The target is a 3'-5' exoribonuclease from Oxalobacteraceae, or possibly one domain of it.

Target sequence: MTQQIFIDTEFTDFINTELISIGMVTSKGAEFYGEVPFELQACSPFVLEAVVPQLGQIEGAMFSLAELGTAMLLWLEKNREATSNVEIIYDYSTDWDLFCDVLNYRQPAWCRPKRVSNLCEADKHSFYIRERLSRHHALYDAKALKHAYAQNQKIDFRTVG

Starting minibinder: DKERRAFVKAQLLEIINAYEDAAEAGEPPPKTKEEILEWIREQAAGDPALLERLLGMFRSRVQ

Predicted starting complex, target first:
């Protein structure tokens, strides 16, 4: 009975990485989303074009970095089922590093990392189409990750992959 | 400085990913756990804050 939480982050640059936003979603659909202040000049051209326009869509989601850490811990505790271990599922190692970094590397011991790879991109795409959501928003990307993960747990003889 | 610390952190993420990938494939990793710890100590020599962060990163993903 391992509980799973899917995460995604947006950040300024692959080299000098600063958090912009984090999204989390449980298997049962409980959601968390937070944005933090960041320097536009720290952003890569891609981030300025693709990520920044997605910000500000969710009301009341702006935190200081310290407030974000506190809010994340409260949300994780609230959504932890019984005393289970929780798998924190991510598809890029920076997502886990930033998750831990917001928590000053003092994340709960019951939050266990699980890196996933080779998920079907078509499954992610179908999620965005179905939900009419844009890519490069941390919460929507975490939900797309959850969807693709669920599809990968199935055997579908009608598709390759 | 900040650029060096960022570069070292990025390198460690790649090292940890390679370790995990090898374990998943049932293959010997490019570096053992002890070799990774030695690399961390070398990169963070004289920088206790960096050492603490790199050890945290490693321990968070490698048991």
């Amino acid at each position: 009975m391992t509980q799973q939480i899917f995460i995604d982050t947006e950040f300024t640059d692959f080299i000098n990485t600063e958090l912009i936003s984090i999204g989390m979603v449980t298997s049962k659909g409980a959601e968390f989303y937070g944005e933090v202040p960041f320097e536009l000049q720290a952003c890569s051209p891609f981030v300025l074009e693709a990520v920044v326009p997605q910000l500000g869509q969710i009301e009341g989601a702006m935190f200081s970095l310290a407030e974000l850490g506190t809010a994340m811990l409260l949300w994780l505790e609230k959504n932890r089922e019984a005393t289970s271990n929780v798998e924190i599922i991510y598809d890029y190692s920076t997502d886990w590093d930033l998750f831990c970094d917001v928590l000053n590397y003092r994340q709960p011991a019951w939050c266990r990392p699980k890196r996933v790879s080779n998920l079907c991109e078509a499954d992610k795409h179908s999620f965005y189409i179905r939900e009419r959501l844009s890519r490069h928003h941390a919460l929507y990307d975490a939900k797309a990750l959850k969807h693709a993960y669920a599809q990968n747990q199935k055997i579908d003889f009608r598709t390759v992959g | 400085d900040k650029e060096r610390r960022a570069f070292v952190k990025a390198q460690l993420l790649e090292i940890i990913n390679a370790y995990e990938d090898a374990a998943e494939a049932g293959e010997p990793p490019p570096k053992t756990k002890e070799e990774i710890l030695e690399w961390i100590r070398e990169q963070a020599a004289g920088d206790p804050a960096l050492l603490e962060r790199l050890l945290g990163m490693f321990r968070s993903r490698v048991q």

Every structure here is predicted, and every binding outcome is computed from those structures rather than measured.

## Mutant 1: R53K

R53K on the binder: predicted binding is down against the reference, meaning the best design so far, here the starting sequence. Arg53, in binder helix 3, forms salt bridges with target Asp97 and Asp101 and rests against Asp101 and Tyr105. Lysine keeps the Asp101 bridge and the Tyr105 contact but loses Asp97. In this setting, arginine's broad guanidinium group probably spans the two carboxylates more easily.

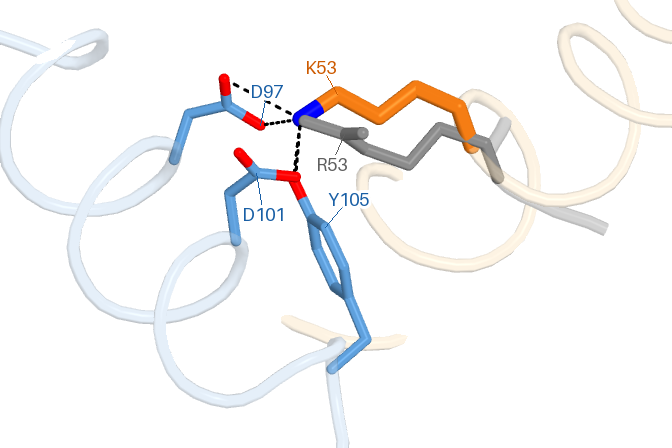
R53K beside target Asp97, Asp101 and Tyr105, with the old side chain in gray, the new one in orange and target residues in blue. In every panel, a dashed line is a polar contact in that particular model; the text goes by what most predictions agree on, which may be fewer bonds.

## Mutant 2: K2N

Computed against the reference, K2N is about neutral for binding. Lys2, in binder helix 1, pairs with target Glu18, whereas asparagine only grazes target Asn16. Elsewhere, binder Leu13 settles against target Ser93, and binder Asn17 gains a hydrogen bond to target Arg115. Either these gains offset the loss or the salt bridge contributes little. Lys2 stays.

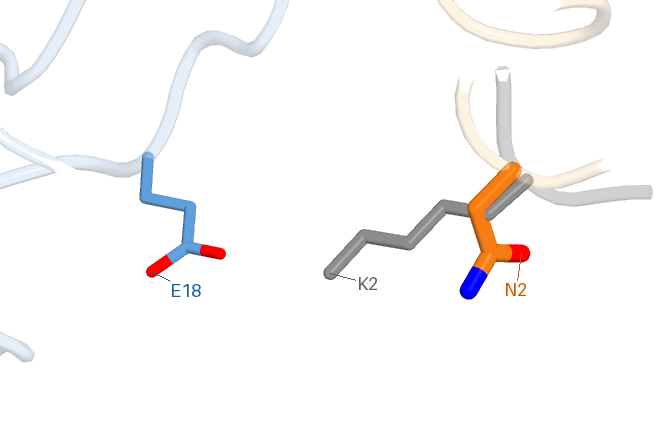
K2N with target Glu18.

## Mutant 3: M57Q

The predicted affinity conferred by M57Q trails that of the reference. Met57, in binder helix 3, lies against target Tyr105, and glutamine touches both Tyr105 and Asp97. Binder Lys9 gains bonds to target Asp97, Asp101 and Tyr105, but binder Arg53 loses its Asp97 bridge and binder Asn17 no longer rests on target Arg115. A polar amide may suit the aromatic ring less well than methionine does, and the rearranged charges apparently fail to compensate.

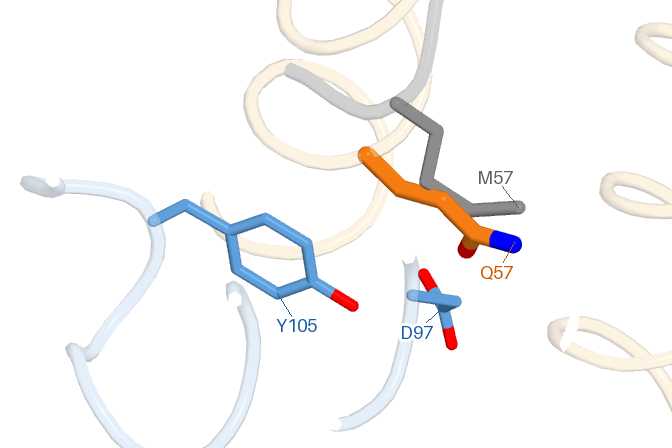
M57Q with target Asp97 and Tyr105.

## Mutant 4: D21G

The binder bearing D21G is predicted to stick to the target far worse than the reference. Asp21, in binder helix 1, forms a salt bridge with target Arg115. Glycine removes the carboxylate and may also loosen the helix. No reliable docking arrangement emerges, which suggests that this charge pair helps locate the binder.

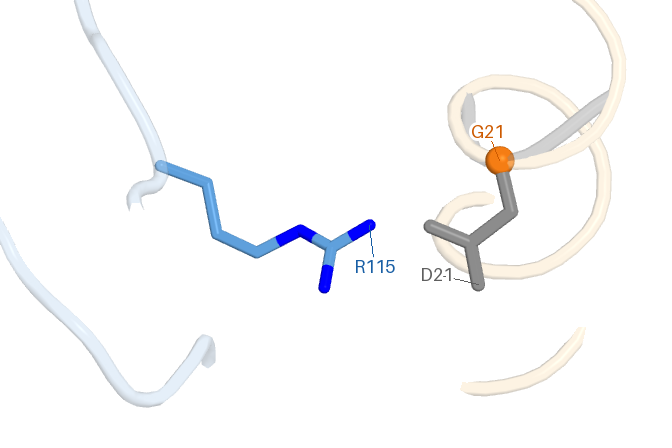
D21G laid onto the reference pose, with target Arg115.

## Mutant 5: K9R

K9R on the binder: predicted binding falls below the reference. Lys9, in binder helix 1, only brushes target Asp97, while arginine forms a salt bridge with it. The contacts do not explain the decline, and an added charge pair is evidently no guarantee of improvement.

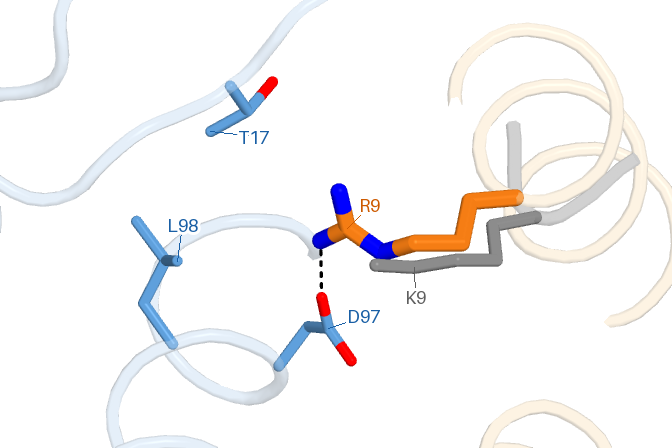
K9R with target Thr17, Asp97 and Leu98.

## Mutant 6: E20D

Computed against the reference, E20D is strongly negative for binding. Glu20, in binder helix 1, joins its neighbor Asp21 in bridging to target Arg115. Aspartate keeps the charge but is one methylene shorter, and the complex can no longer be placed with confidence. Reach therefore seems to matter as well as charge.

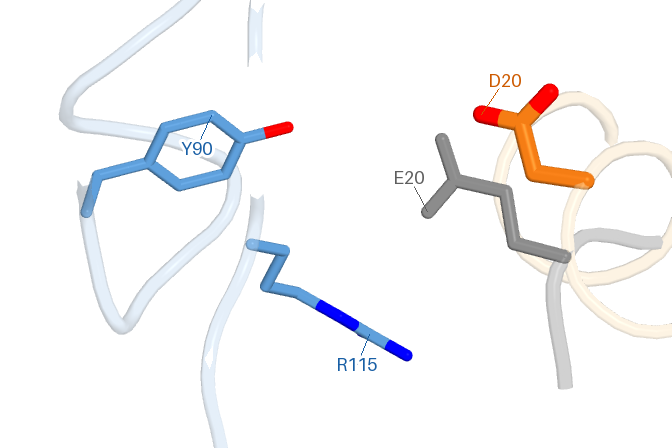
E20D with target Tyr90 and Arg115.

## Mutant 7: A6P

The predicted affinity conferred by A6P falls far short of the reference. Ala6, in binder helix 1, lightly touches the target loop at Ile15 and Asn16. With proline, the binder finds no dependable position. Proline lacks the amide hydrogen used in helical bonding, so it may distort the helix, and its ring may crowd the loop.

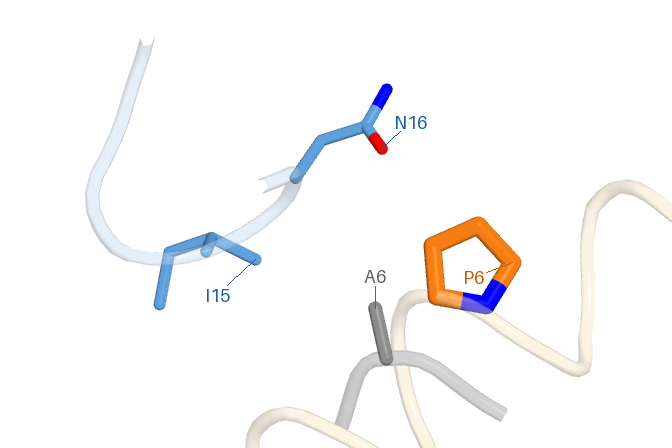
A6P with target Ile15 and Asn16.

## Mutant 8: D21W

The binder bearing D21W is expected to hold the target much more weakly than the reference. Tryptophan can stack against arginine in principle, but replacing binder Asp21 with it leaves the docking uncertain. Since both a tiny and a bulky residue fare poorly here, the likely common cause is the lost salt bridge to target Arg115.

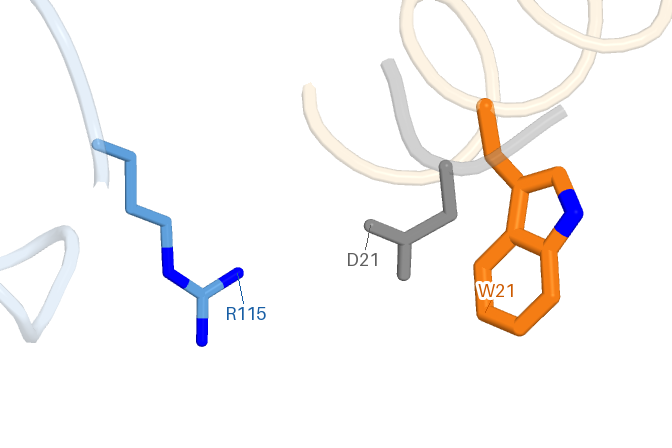
D21W with target Arg115.

## Mutant 9: K2F+N17L+R53Y+G56F

K2F+N17L+R53Y+G56F on the binder: predicted binding drops far below the reference. The mutations remove the charges that pair with target Glu18, Asp97 and Asp101, put leucine where binder Asn17 meets target Arg115, and add a ring where binder Gly56 skims target Tyr105. No trustworthy complex results. Hydrophobic groups are probably poor partners for this charged surface, although no single mutation can be blamed.

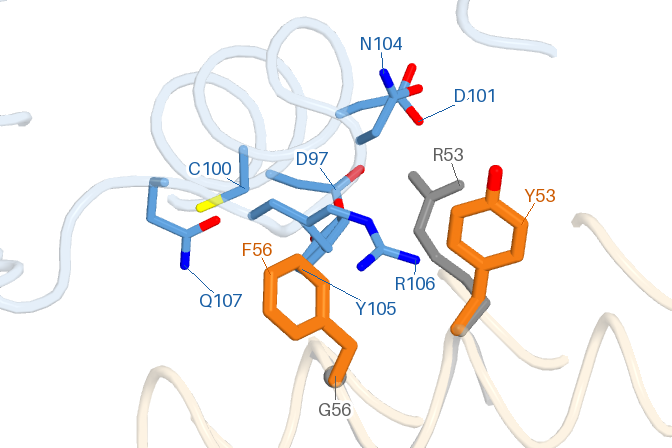
R53Y+G56F laid onto the reference pose, with target residues including Asp97, Asp101 and Tyr105.

## Mutant 10: A6G

Computed against the reference, A6G is strongly positive for binding, and this mutant becomes the reference. Binder Gly6 keeps a faint contact with target Ile15 and loses the one with Asn16. Binder Leu13 now rests on target Ser93, and binder Asn17 hydrogen-bonds to target Arg115.

Removing the methyl group may let helix 1 seat more comfortably against the loop, which would fit the result with the larger proline. However, K2N produces the same two new contacts without a predicted benefit, so they cannot be the whole explanation.

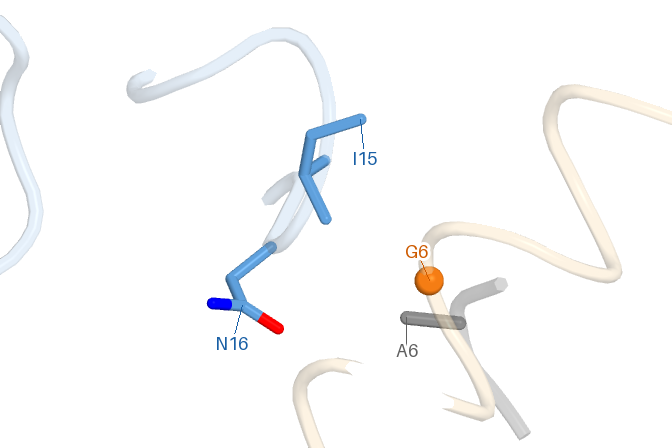
A6G with target Ile15 and Asn16.

## Mutant 11: K2A+E20S+S60D+R61M

The predicted affinity conferred by K2A+E20S+S60D+R61M lies far below that of the reference, and the binding mode becomes uncertain. Binder Lys2 by now only grazes target Asn16, but the other positions are well engaged. Binder Glu20 bridges to target Arg115. In binder helix 3, Ser60 hydrogen-bonds to target Trp96, while Arg61 lies against that ring and hydrogen-bonds to target Tyr90 and Ser93. Given E20D, losing Glu20 could be enough, but the effects cannot be separated.

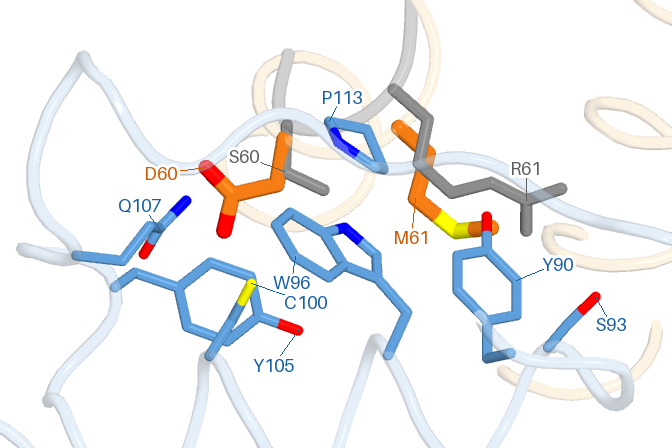
S60D+R61M laid onto the reference pose, with target residues including Tyr90, Ser93 and Trp96.

## Mutant 12: A10L

The binder bearing A10L is predicted to stick better than the reference, and takes its place. Ala10, in binder helix 1, just reaches target Ile15. Leucine extends to target Phe14 and Tyr92 as well, although all these contacts are light. It probably covers more of this hydrophobic loop patch while remaining well suited to a helix.

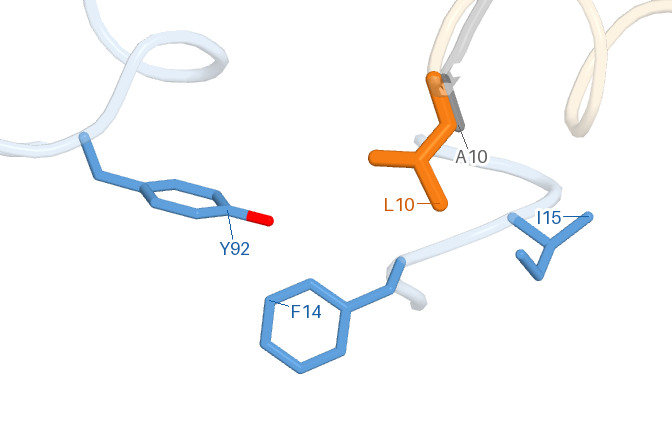
A10L with target Phe14, Ile15 and Tyr92.

## Mutant 13: F7L+N17D+R53K+R61D

F7L+N17D+R53K+R61D on the binder: predicted binding is sharply down from the reference. Binder Leu7 preserves the contact of Phe7 with target Ile15. Binder Asp17 gains a salt bridge to target Arg115, but the hydrogen bonds from position 17 to that residue disappear, as does the bridge from binder Glu20. Binder Lys53 again misses target Asp97.

Binder Asp61 gives up the hydrogen bonds to target Tyr90 and Ser93 and scarcely reaches Trp96. That loss is a plausible cause, though this mutant does not isolate it.

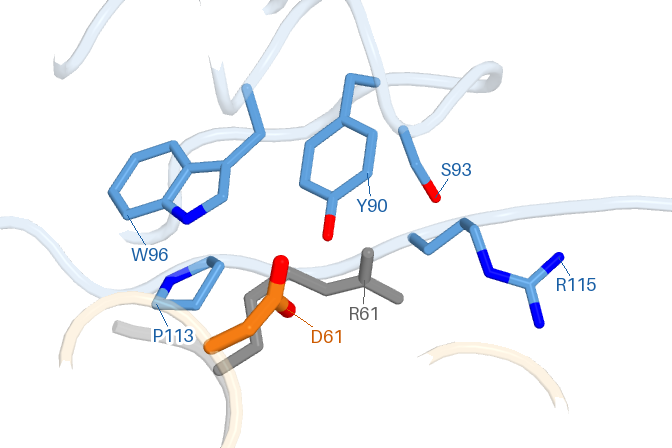
R61D with target Tyr90, Ser93, Trp96, Pro113 and Arg115.

## Mutant 14: N17D+E38A+R53K+G56N

Computed against the reference, N17D+E38A+R53K+G56N is positive for binding, and all these mutations are carried forward. Binder Asp17 adds a salt bridge to target Arg115 while retaining a backbone hydrogen bond to it and a hydrogen bond to target Ser93. Binder Lys53 now bridges both target Asp97 and Asp101. It leaves target Tyr105, which binder Asn56 contacts more fully than glycine did. Position 38, in binder helix 2, has no lasting target contact before or after.

The credit belongs to the combination. N17D and R53K also occur in the preceding mutant, so their value appears to depend on the surrounding residues.

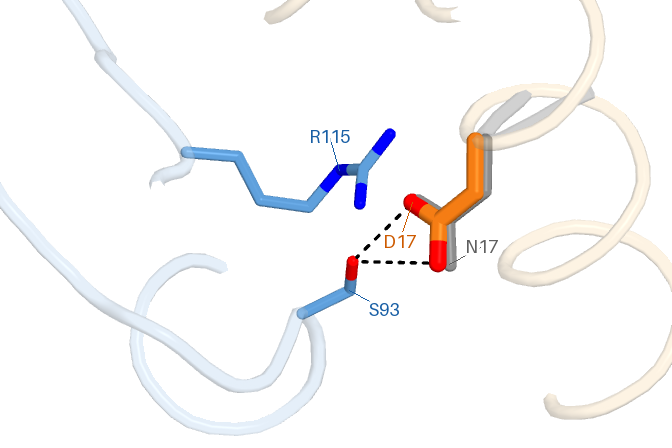
N17D with target Ser93 and Arg115.

## Mutant 15: R61H

The predicted affinity conferred by R61H trails the reference by a wide margin. Binder His61 lies against target Ser93 and Trp96 but lacks arginine's hydrogen bonds to Tyr90 and Ser93. Binder Glu20 also loses its bridge to target Arg115, as it does in the mutant containing R61D, and a few new helix 3 contacts do not compensate. Although Arg61 sits near the like charge of target Arg115, its length and hydrogen-bond donors apparently outweigh the repulsion.

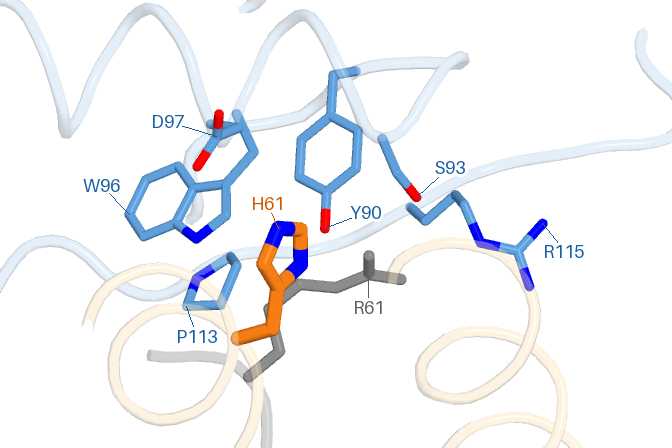
R61H with target residues including Tyr90, Ser93, Trp96 and Arg115.

## Mutant 16: F7N+L10F+D17Y+D21Y

The binder bearing F7N+L10F+D17Y+D21Y is predicted to stick far less well than the reference, with no convincing placement on the target. Binder Phe7 and Leu10, both now resting on target Ile15, become polar and bulkier, respectively. The tyrosines replace two of the carboxylates around target Arg115. The result agrees with the earlier mutations of Asp21, but the other changes may contribute.

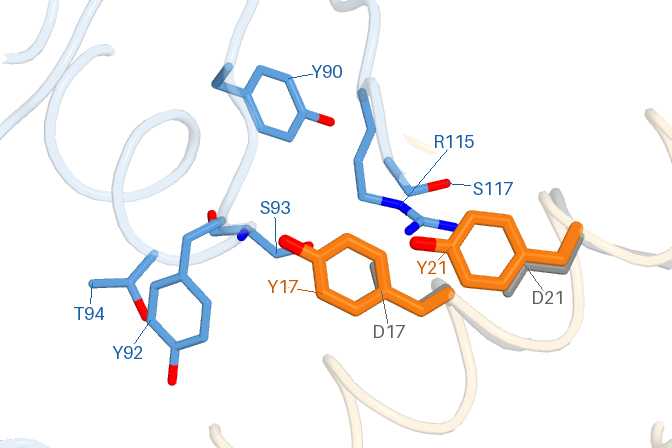
D17Y+D21Y laid onto the reference pose, with target residues including Tyr90, Ser93 and Arg115.

## Mutant 17: L13Q

L13Q on the binder: predicted binding is about level with the reference. Leu13, in binder helix 1, lies against target Ser93 and Thr94. Glutamine keeps the Ser93 contact and hydrogen-bonds to Thr94. These small hydroxyl-bearing residues seem to accept either kind of partner, and Leu13 stays.

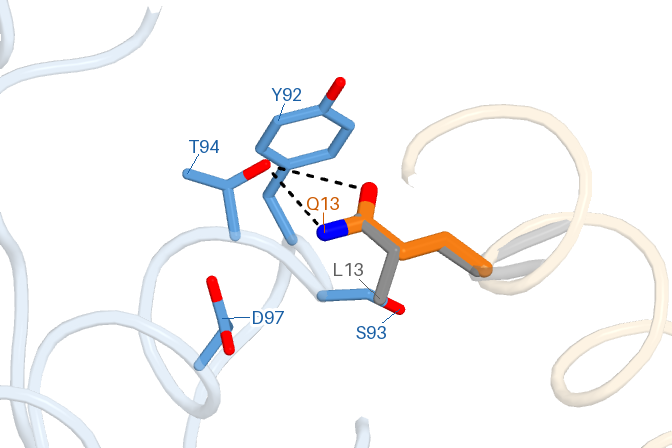
L13Q with target Tyr92, Ser93, Thr94 and Asp97.

## What the predictions favor

The best design is mutant 14, which carries A6G+A10L+N17D+E38A+R53K+G56N relative to the start. It is predicted to bind far better than the starting binder, through a confidently modelled interface.

Final sequence: DKERRGFVKLQLLEIIDAYEDAAEAGEPPPKTKEEILAWIREQAAGDPALLEKLLNMFRSRVQ

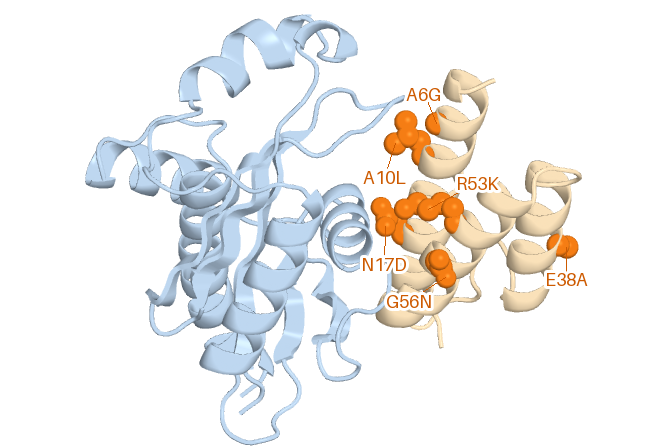
The final complex, with the target in pale blue, the binder in pale orange and the side chains that differ from the start as orange spheres.

On binder helix 1, the predictions favor a cluster of carboxylates around target Arg115. Glu20 and Asp21 have the clearest support, and Asp17 joins them in the best design. Toward the target's Ile15 loop, they favor glycine at binder position 6 and hydrophobic side chains at 7 and 10, with leucine preferred to alanine at 10. Binder positions 2 and 13 tolerate a polar amide.

On binder helix 3, they favor Arg61, which reaches target Tyr90, Ser93 and Trp96, with Ser60 alongside it bonding to Trp96. Binder position 53 is best served by a positive side chain that spans target Asp97 and Asp101: arginine initially, or lysine in the final combination. Near target Tyr105, the best design carries Asn56 and keeps Met57.

The changes to avoid are shortening binder Glu20, removing the charge of Asp21, replacing Arg61 with a shorter side chain, and introducing proline at 6, arginine at 9 or glutamine at 57. Exchanging several charged contacts for aromatic ones is also disfavored in these models.